Biochemist: A phenylalanine juts from a helix rich in charged residues in our target, a helix-turn-helix domain-containing protein from Mycobacteriales.

The target sequence is: MSHTVLPVADDRDLLAALRAVLAGQEQVSISTPEESVPLPDSVRRLLVDAVTALDQGQAVTVEPHRTVLTTQEAAELLGITRPTLVRLLEAGKIPYTSPGRHRRVELADVLEFQRRERARRGQVFEEMAHEETPDPGDATDGFVSRPADPG

The starting minibinder, 92 residues long, is: MSAEDRPRPSYIDVDFKSLTEAQLRRLARRAQRFLSRALRRRDPNFRFAIEIERDPGGLPILRFHLYGTRRQYDRLDAALDAFEENWKRRRQ

Predicted starting complex, target first:
């Protein structure tokens, strides 16, 4: 069941305060007069992302996913084409099963692949960055966005 | 069928453990120059953007943002691999 939360202008100060608390601490609890429950880190990170988006005036959709995915669902999660996802599966990059005629992929394995690939490239790019000496004036040039250079 | 041919927002993220802001900006500039050349050869209007993001723990992320088809996403992904390979080759 998906659920969309819209930003409410009157909540702006509360959202900013909540974002600061959630983002500024790694250990946060939710309390009532009767009990206090620490937030699991995964839930805290989810709330930081949602509150930040709402504070920026964006809507947030919560969409629960099955823990076992079709290839189409896994591709959508990764932001790639289904044929590209199938190539990753066939190359052994993401574990899958094939009960009957359809490949199935666990959500956890998709997320782990995403983390590994992001980190793998990051390691190579960090080696690039560490081998170069910065110029004092380079810090401000061109890195934020250059989408308008078509040619 | 053809949902893969519709342009849509997508991105590729790269995670770092430790880089200064200056190092990130230089890396982004180099990636921008390389990717623009590699991608424009066959598609002069190929559009992408590089954004610096932070995860909740404050660690840096480069986000390679694309509004394009999934085939264009595949080309961006391949161009990032080529960027890596170009650097590795120069080290030899």
């Amino acid at each position: 069941m998906s659920h969309t939360v819209l930003p409410v202008a009157d909540d702006r100060d509360l959202l900013a305060a909540l974002r600061a608390v959630l983002a500024g601490q790694e250990q946060v609890s939710i309390s009532t007069p009767e009990e206090s429950v620490p937030l699991p880190d995964s839930v805290r990170r989810l709330l930081v992302d949602a509150v930040t988006a709402l504070d920026q005036g964006q809507a947030v959709t919560v969409e629960p996913h099955r823990t076992v995915l079709t290839t189409q669902e896994a591709a959508e999660l990764l932001g790639i084409t289904r044929p590209t996802l199938v190539r990753l599966l066939e190359a052994g990059k993401i574990p899958y099963t094939s009960p009957g005629r359809h490949r199935r992929v666990e959500l956890a394995d998709v997320l782990e692949f995403q983390r590994r690939e992001r980190a793998r490239r990051g390691q190579v790019f960090e080696e690039m960055a560490h081998e170069e000496t910065p110029d004092p004036g380079d810090a401000t040039d061109g890195f934020v966005s250059r989408p308008a250079d078509p040619g | 069928m053809s949902a893969e041919d519709r342009p849509r927002p997508s991105y590729i993220d790269v995670d770092f453990k430790s880089l200064t802001e200056a190092q990130l900006r230089r890396l982004a500039r180099r990636a921008q120059r390389f990717l623009s050349r590699a991608l424009r050869r066959r598609d002069p209007n190929f559009r992408f953007a590089i954004e610096i993001e932070r995860d909740p723990g404050g660690l840096p992320i480069l986000r390679f943002h694309l509004y394009g088809t999934r085939r264009q996403y595949d080309r961006l992904d391949a161009a990032l691999d080529a960027f890596e390979e170009n650097w590795k080759r120069r080290r030899q």

How do they meet?

Structural biologist: That phenylalanine, target F125, touches binder V14, F16, L27, F83 and E84, with salt bridges on either side. Every structure and outcome here is a computed estimate, and nothing is measured.

Biochemist: The first design replaces binder residues with E4D, E51Q and Y67I. Only E4 has steady contacts, with target T81, P83 and the R82 backbone. Would the binder hold on more firmly?

Structural biologist: No, about as firmly, by prediction. The shorter D4 grazes target Q72 and T81, while the pose shifts and binder Y73 hydrogen-bonds to the target L78 backbone, perhaps compensating. The start remains our reference, the design we build on and compare against.

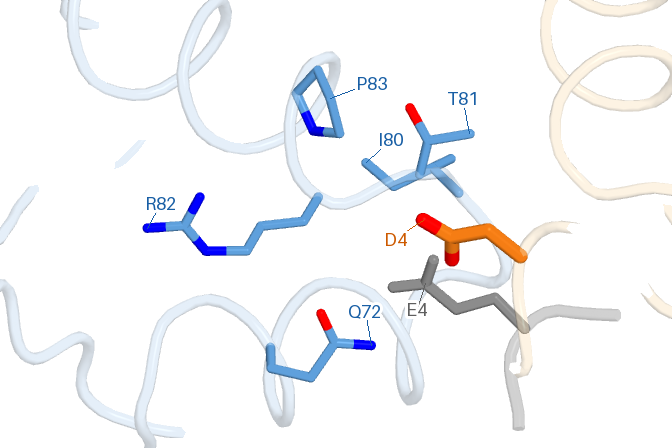
E4D near target T81, R82 and P83, with the old side chain gray, the new one orange and target residues blue. These views use one predicted model apiece and draw its polar contacts as dashes; the text counts only contacts that most of the models share.

Biochemist: Binder Q23 brushes target A129 and H130, while I50 and P56 lack steady partners. Should we expect improvement from Q23Y, I50M and P56Y?

Structural biologist: No, expect a large decline. No reliable binding arrangement emerges, and those sparse original contacts don't explain why.

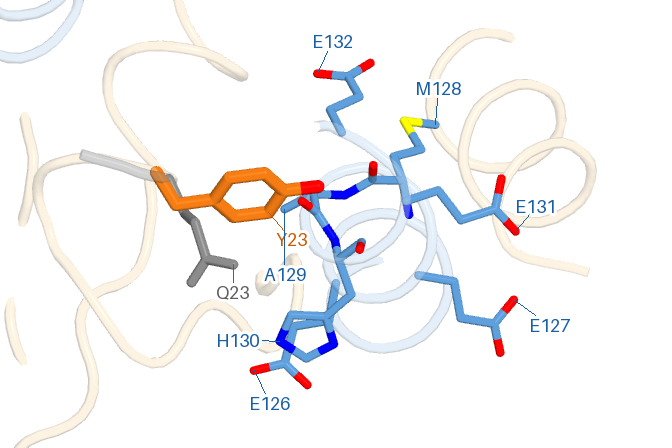
Q23Y overlaid on the reference pose, near target A129 and H130.

Biochemist: Binder L19 rests against target E126, A129 and H130, R30 pairs with target E132, and R25 has no lasting contact. Do L19K, R25D and R30K leave binding unchanged?

Structural biologist: No, predicted binding falls sharply, and the binder's placement becomes uncertain. A charge may be unwelcome where leucine packs, though any of these replacements could contribute.

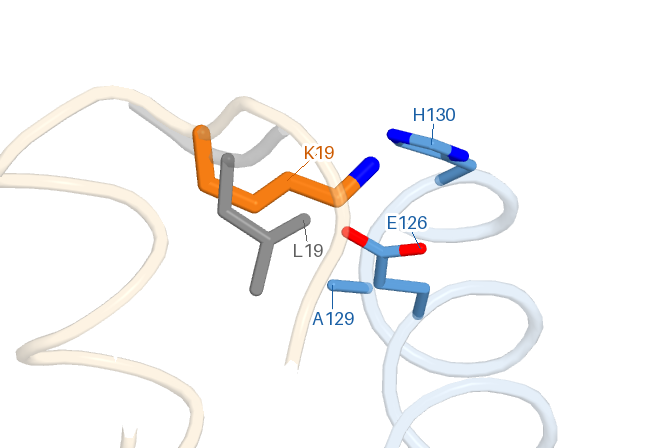
L19K overlaid on the reference pose, beside target E126, A129 and H130.

Biochemist: Binder D15 holds target R118 through a salt bridge and a backbone hydrogen bond. Binder D74 hydrogen-bonds to target T84 and pairs with R87. How do D15F and D74A change affinity?

Structural biologist: They probably lower it greatly, with no dependable pose predicted. Both remove a carboxylate facing an arginine, a plausible cost that I can't divide between them.

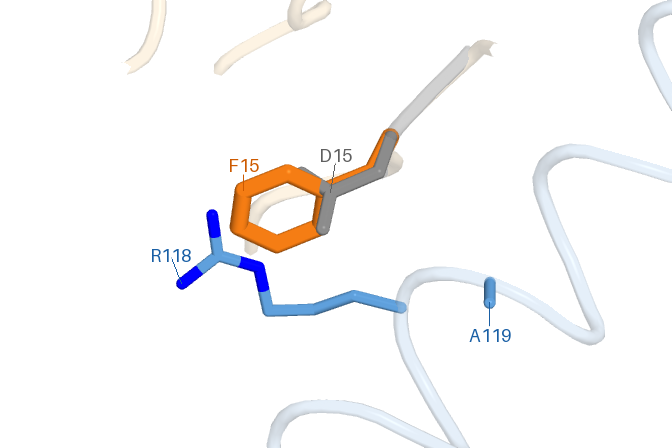
D15F overlaid on the reference pose, beside target R118 and A119.

Biochemist: Binder R30 pairs with target E132, R70 leans on target I80, and I52 has no steady partner. True or false: R30V, I52L and R70W would boost affinity.

Structural biologist: False; modelled affinity goes down. The pose shifts, W70 lies against target P83 and R87, and V30 loses contact. Losing the bridge to E132 may outweigh a new one between binder E4 and target R82.

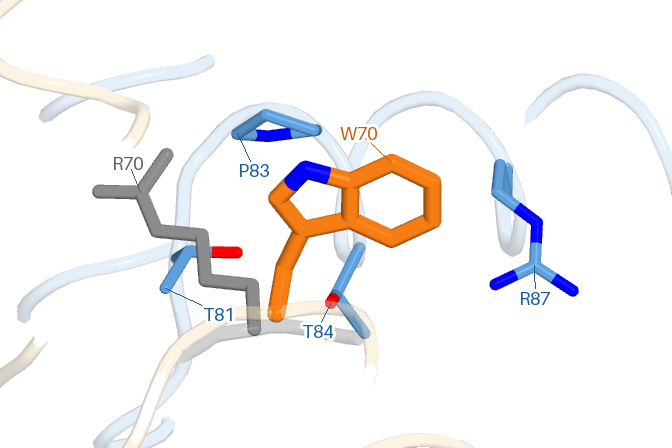
R70W near target P83 and R87, with the old binder overlaid on the new pose.

Biochemist: Binder F16 touches target G122, F125 and E126, Y73 touches target G79 and I80, and A3 makes no regular contact. Is a design with A3P, F16V and Y73Q better, worse or the same?

Structural biologist: Far better in the prediction, and it becomes the reference. V16 still touches target F125, which binder L62 now reaches too, and Q73 hydrogen-bonds to the target L78 backbone. Shedding bulky rings may let the binder settle into this shifted pose, and proline may stiffen its loop, but no replacement earns the credit alone.

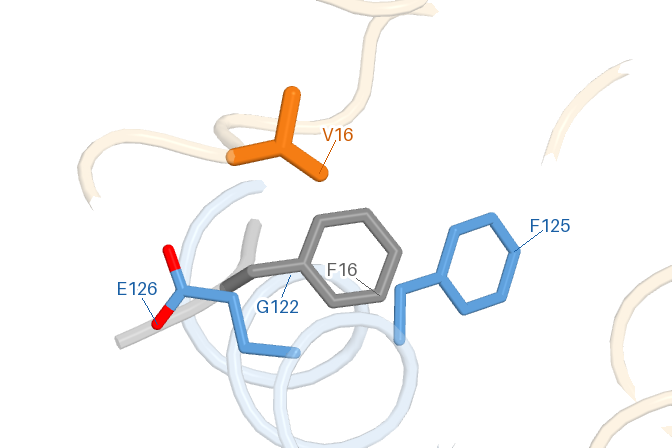
F16V beside target G122, F125 and E126.

Biochemist: Now binder K17 makes a backbone hydrogen bond to target E126, and R70 lies across target E76, G79, I80 and T81. With K17P and R70A, would the grip be firmer?

Structural biologist: Yes, it is predicted to be firmer, so both are carried into the reference. P17 packs against target E126, and A70 against I80 and T81. Proline may steady the loop, while alanine may provide enough packing without confining a long, flexible side chain.

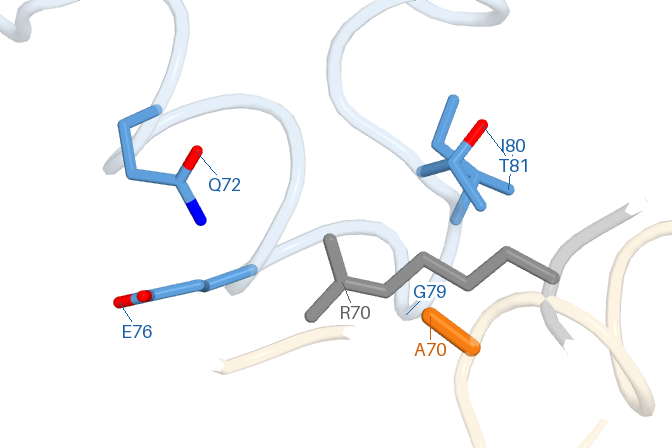
R70A beside target E76, G79, I80 and T81.

Biochemist: Binder V14 touches target R121 and F125, and S18 hydrogen-bonds to target E126 and H130. Should V14A and S18T bring improvement?

Structural biologist: No, expect no meaningful change. A14 keeps both partners, and T18 keeps the hydrogen bonds, presumably because it retains a hydroxyl. T18 also packs against target E126, while binder E84 stops packing against target R121.

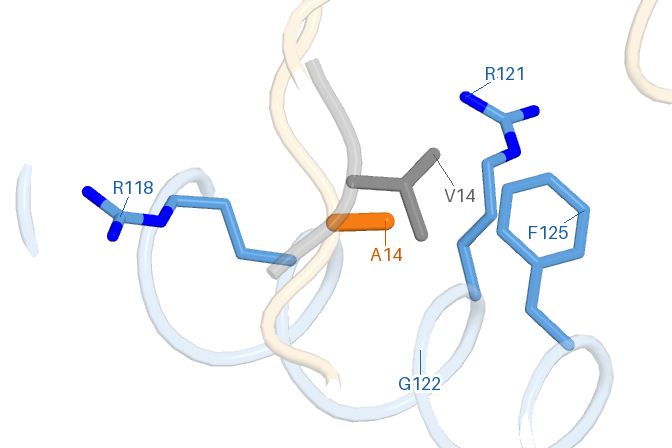
V14A beside target R121 and F125.

Biochemist: Binder E4 now rests on target T81, and E51 skims target P147. Do E4D and E51Q leave binding unchanged?

Structural biologist: Yes, as modelled. D4 still reaches T81, Q51 has no stable partner, and binder R26 gains contact with target D138. Both replaced positions seem peripheral.

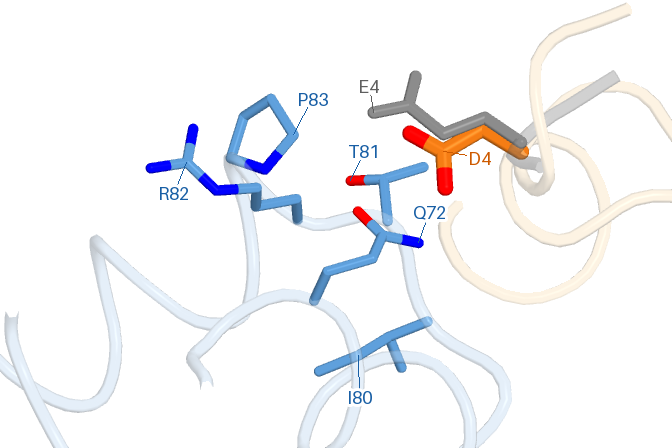
E4D near target T81 and P83.

Biochemist: Binder D77 forms a salt bridge with target R121, while Y67 has no steady contact. What do Y67I and D77N do to affinity?

Structural biologist: They are expected to leave it unchanged. N77 only brushes target I80 and R121, and the links from binder R8 to target G79 and binder D81 to target R120 disappear. Binder D81 and E84 still pair with R121, which may make the charge at 77 dispensable.

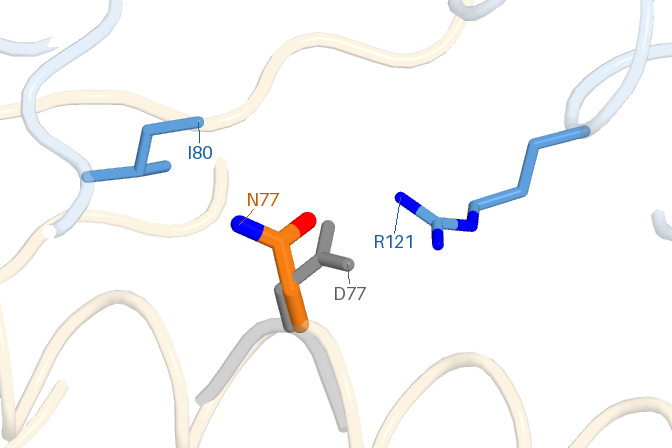
D77N near target I80 and R121.

Biochemist: Binder D74 now hydrogen-bonds to target T81 and T84, and W87 spans target V124, E127, M128 and E131. True or false: D74A with W87F would raise affinity.

Structural biologist: False; computed affinity drops steeply. F87 keeps the same partners, but A74 loses contact, and binder R8 and A70 also lose contacts with that target loop. I suspect the missing D74 hydrogen bonds, although the smaller ring could matter too.

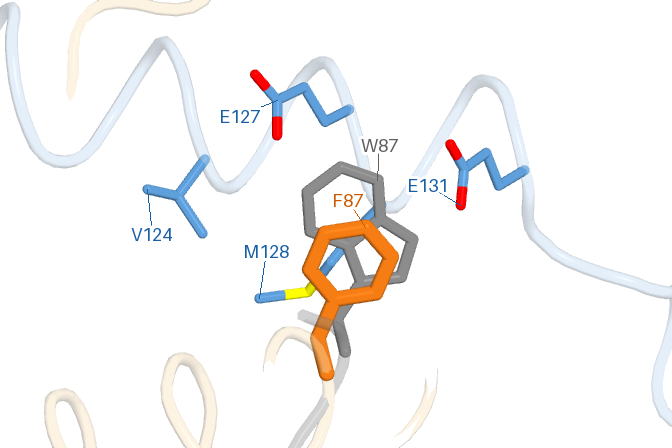
W87F against target V124, E127, M128 and E131.

Biochemist: Binder R29 pairs with target D141 and touches F143, while E4 meets target T81 and V14 meets target R121 and F125. How does a design with E4D, V14A and R29A compare with the reference?

Structural biologist: About the same, by prediction. D4 and A14 keep their partners, and A29 loses its own. Binder R33 gains a salt bridge with target D138, possibly making up the difference.

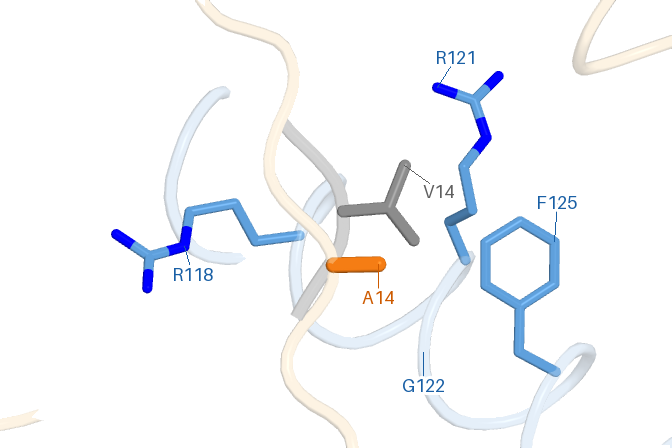
V14A near target R118, R121 and F125.

Biochemist: Suppose we combine V14A, S18T and E51Q, where the old residues meet target R121 and F125, E126 and H130, and, faintly, P147, respectively. Would the hold be tighter?

Structural biologist: No, the modelled hold is similar. A14 and T18 preserve their contacts, and Q51 has no steady one. Binder L27, D81 and E84 each give up a contact, apparently at little net cost.

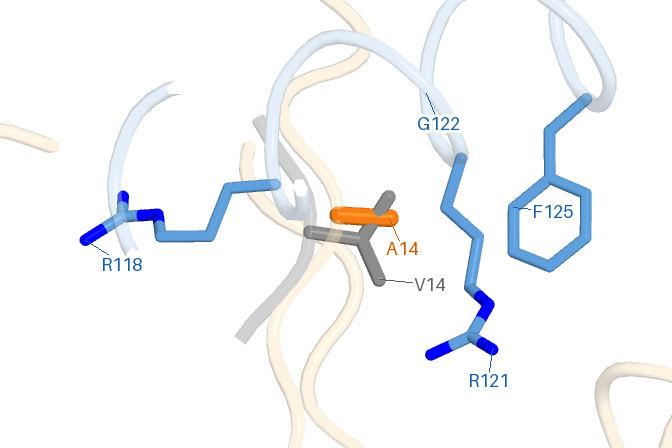
V14A with target R121, G122 and F125.

Biochemist: With binder E4 on target T81 and D77 paired to target R121, should we expect a gain from E4D and D77N?

Structural biologist: No, expect little change. D4 stays on T81 and N77 hydrogen-bonds to R121, though binder L19 slips off target H130. A neutral amide again seems adequate.

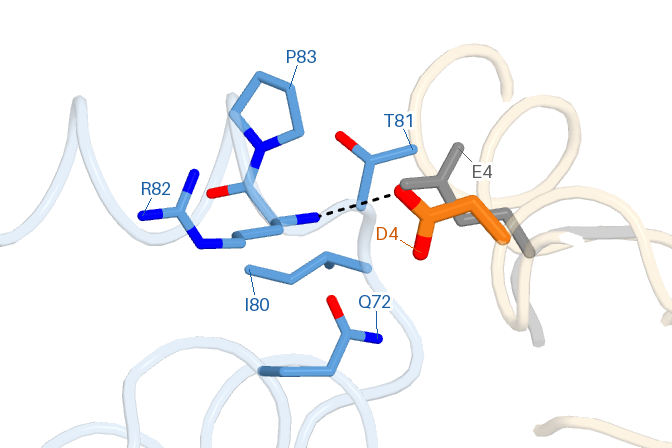
E4D beside target T81 and R82.

Biochemist: Binder S18 bonds to target E126 and H130, and E51 just reaches target P147. Does binding stay level with only S18T and E51Q?

Structural biologist: Yes, predicted binding stays level. T18 preserves the hydrogen bonds, and the faint contact that Q51 gives up probably contributes little.

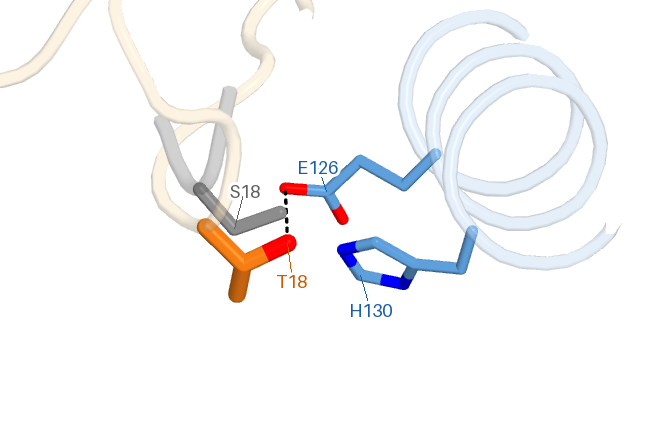
S18T beside target E126 and H130.

Biochemist: And how does affinity respond to S18T, at those same hydrogen bonds, together with Y67I, where tyrosine has no steady partner?

Structural biologist: It probably stays unchanged, according to the prediction. T18 keeps the bonds and adds packing against target E126, seemingly too little to matter, while I67 remains without a partner.

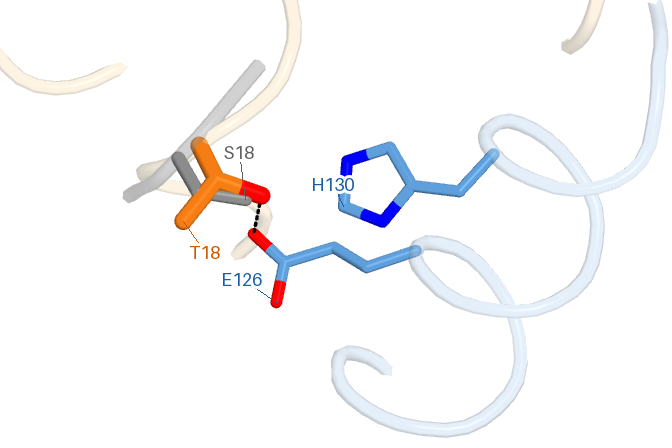
S18T with target E126 and H130.

Biochemist: Which design is best overall?

Structural biologist: The one carrying A3P, F16V, K17P, R70A and Y73Q. It is predicted to bind far better than the start, with a confidently modelled interface.

Its sequence is: MSPEDRPRPSYIDVDVPSLTEAQLRRLARRAQRFLSRALRRRDPNFRFAIEIERDPGGLPILRFHLYGTARQQDRLDAALDAFEENWKRRRQ

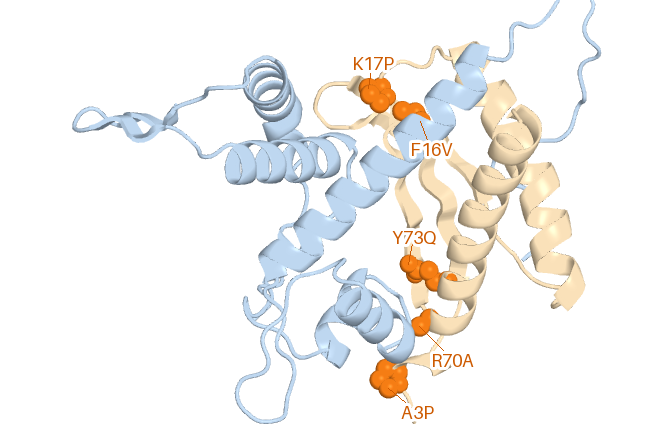
The final complex, with the target pale blue, the binder pale orange and side chains that differ from the start as orange spheres.

Biochemist: So what does this target want from a binder?

Structural biologist: The predictions favor hydrophobic cover for target F125 and M128, supplied by binder L27, L62, F64, F83 and W87. Around it, binder acids D15, D81 and E84 meet target R118, R120 and R121, while binder R30 and R91 meet target glutamates. Many of these roles rest on modelled contacts alone.

Facing target L78 through T84, they favor alanine at binder position 70, glutamine at 73 and aspartate at 74. Near target E126, they favor valine and proline at binder positions 16 and 17, followed by serine or threonine, then leucine. Binder positions 4, 14, 29, 51, 67 and 77 tolerate the replacements tried, without gain.

They disfavor designs that strip the acids from binder positions 15 or 74, put a charge at 19, give up R30, or place bulky rings at 23 or 70. Each of those replacements comes with others, so the individual blame remains an inference.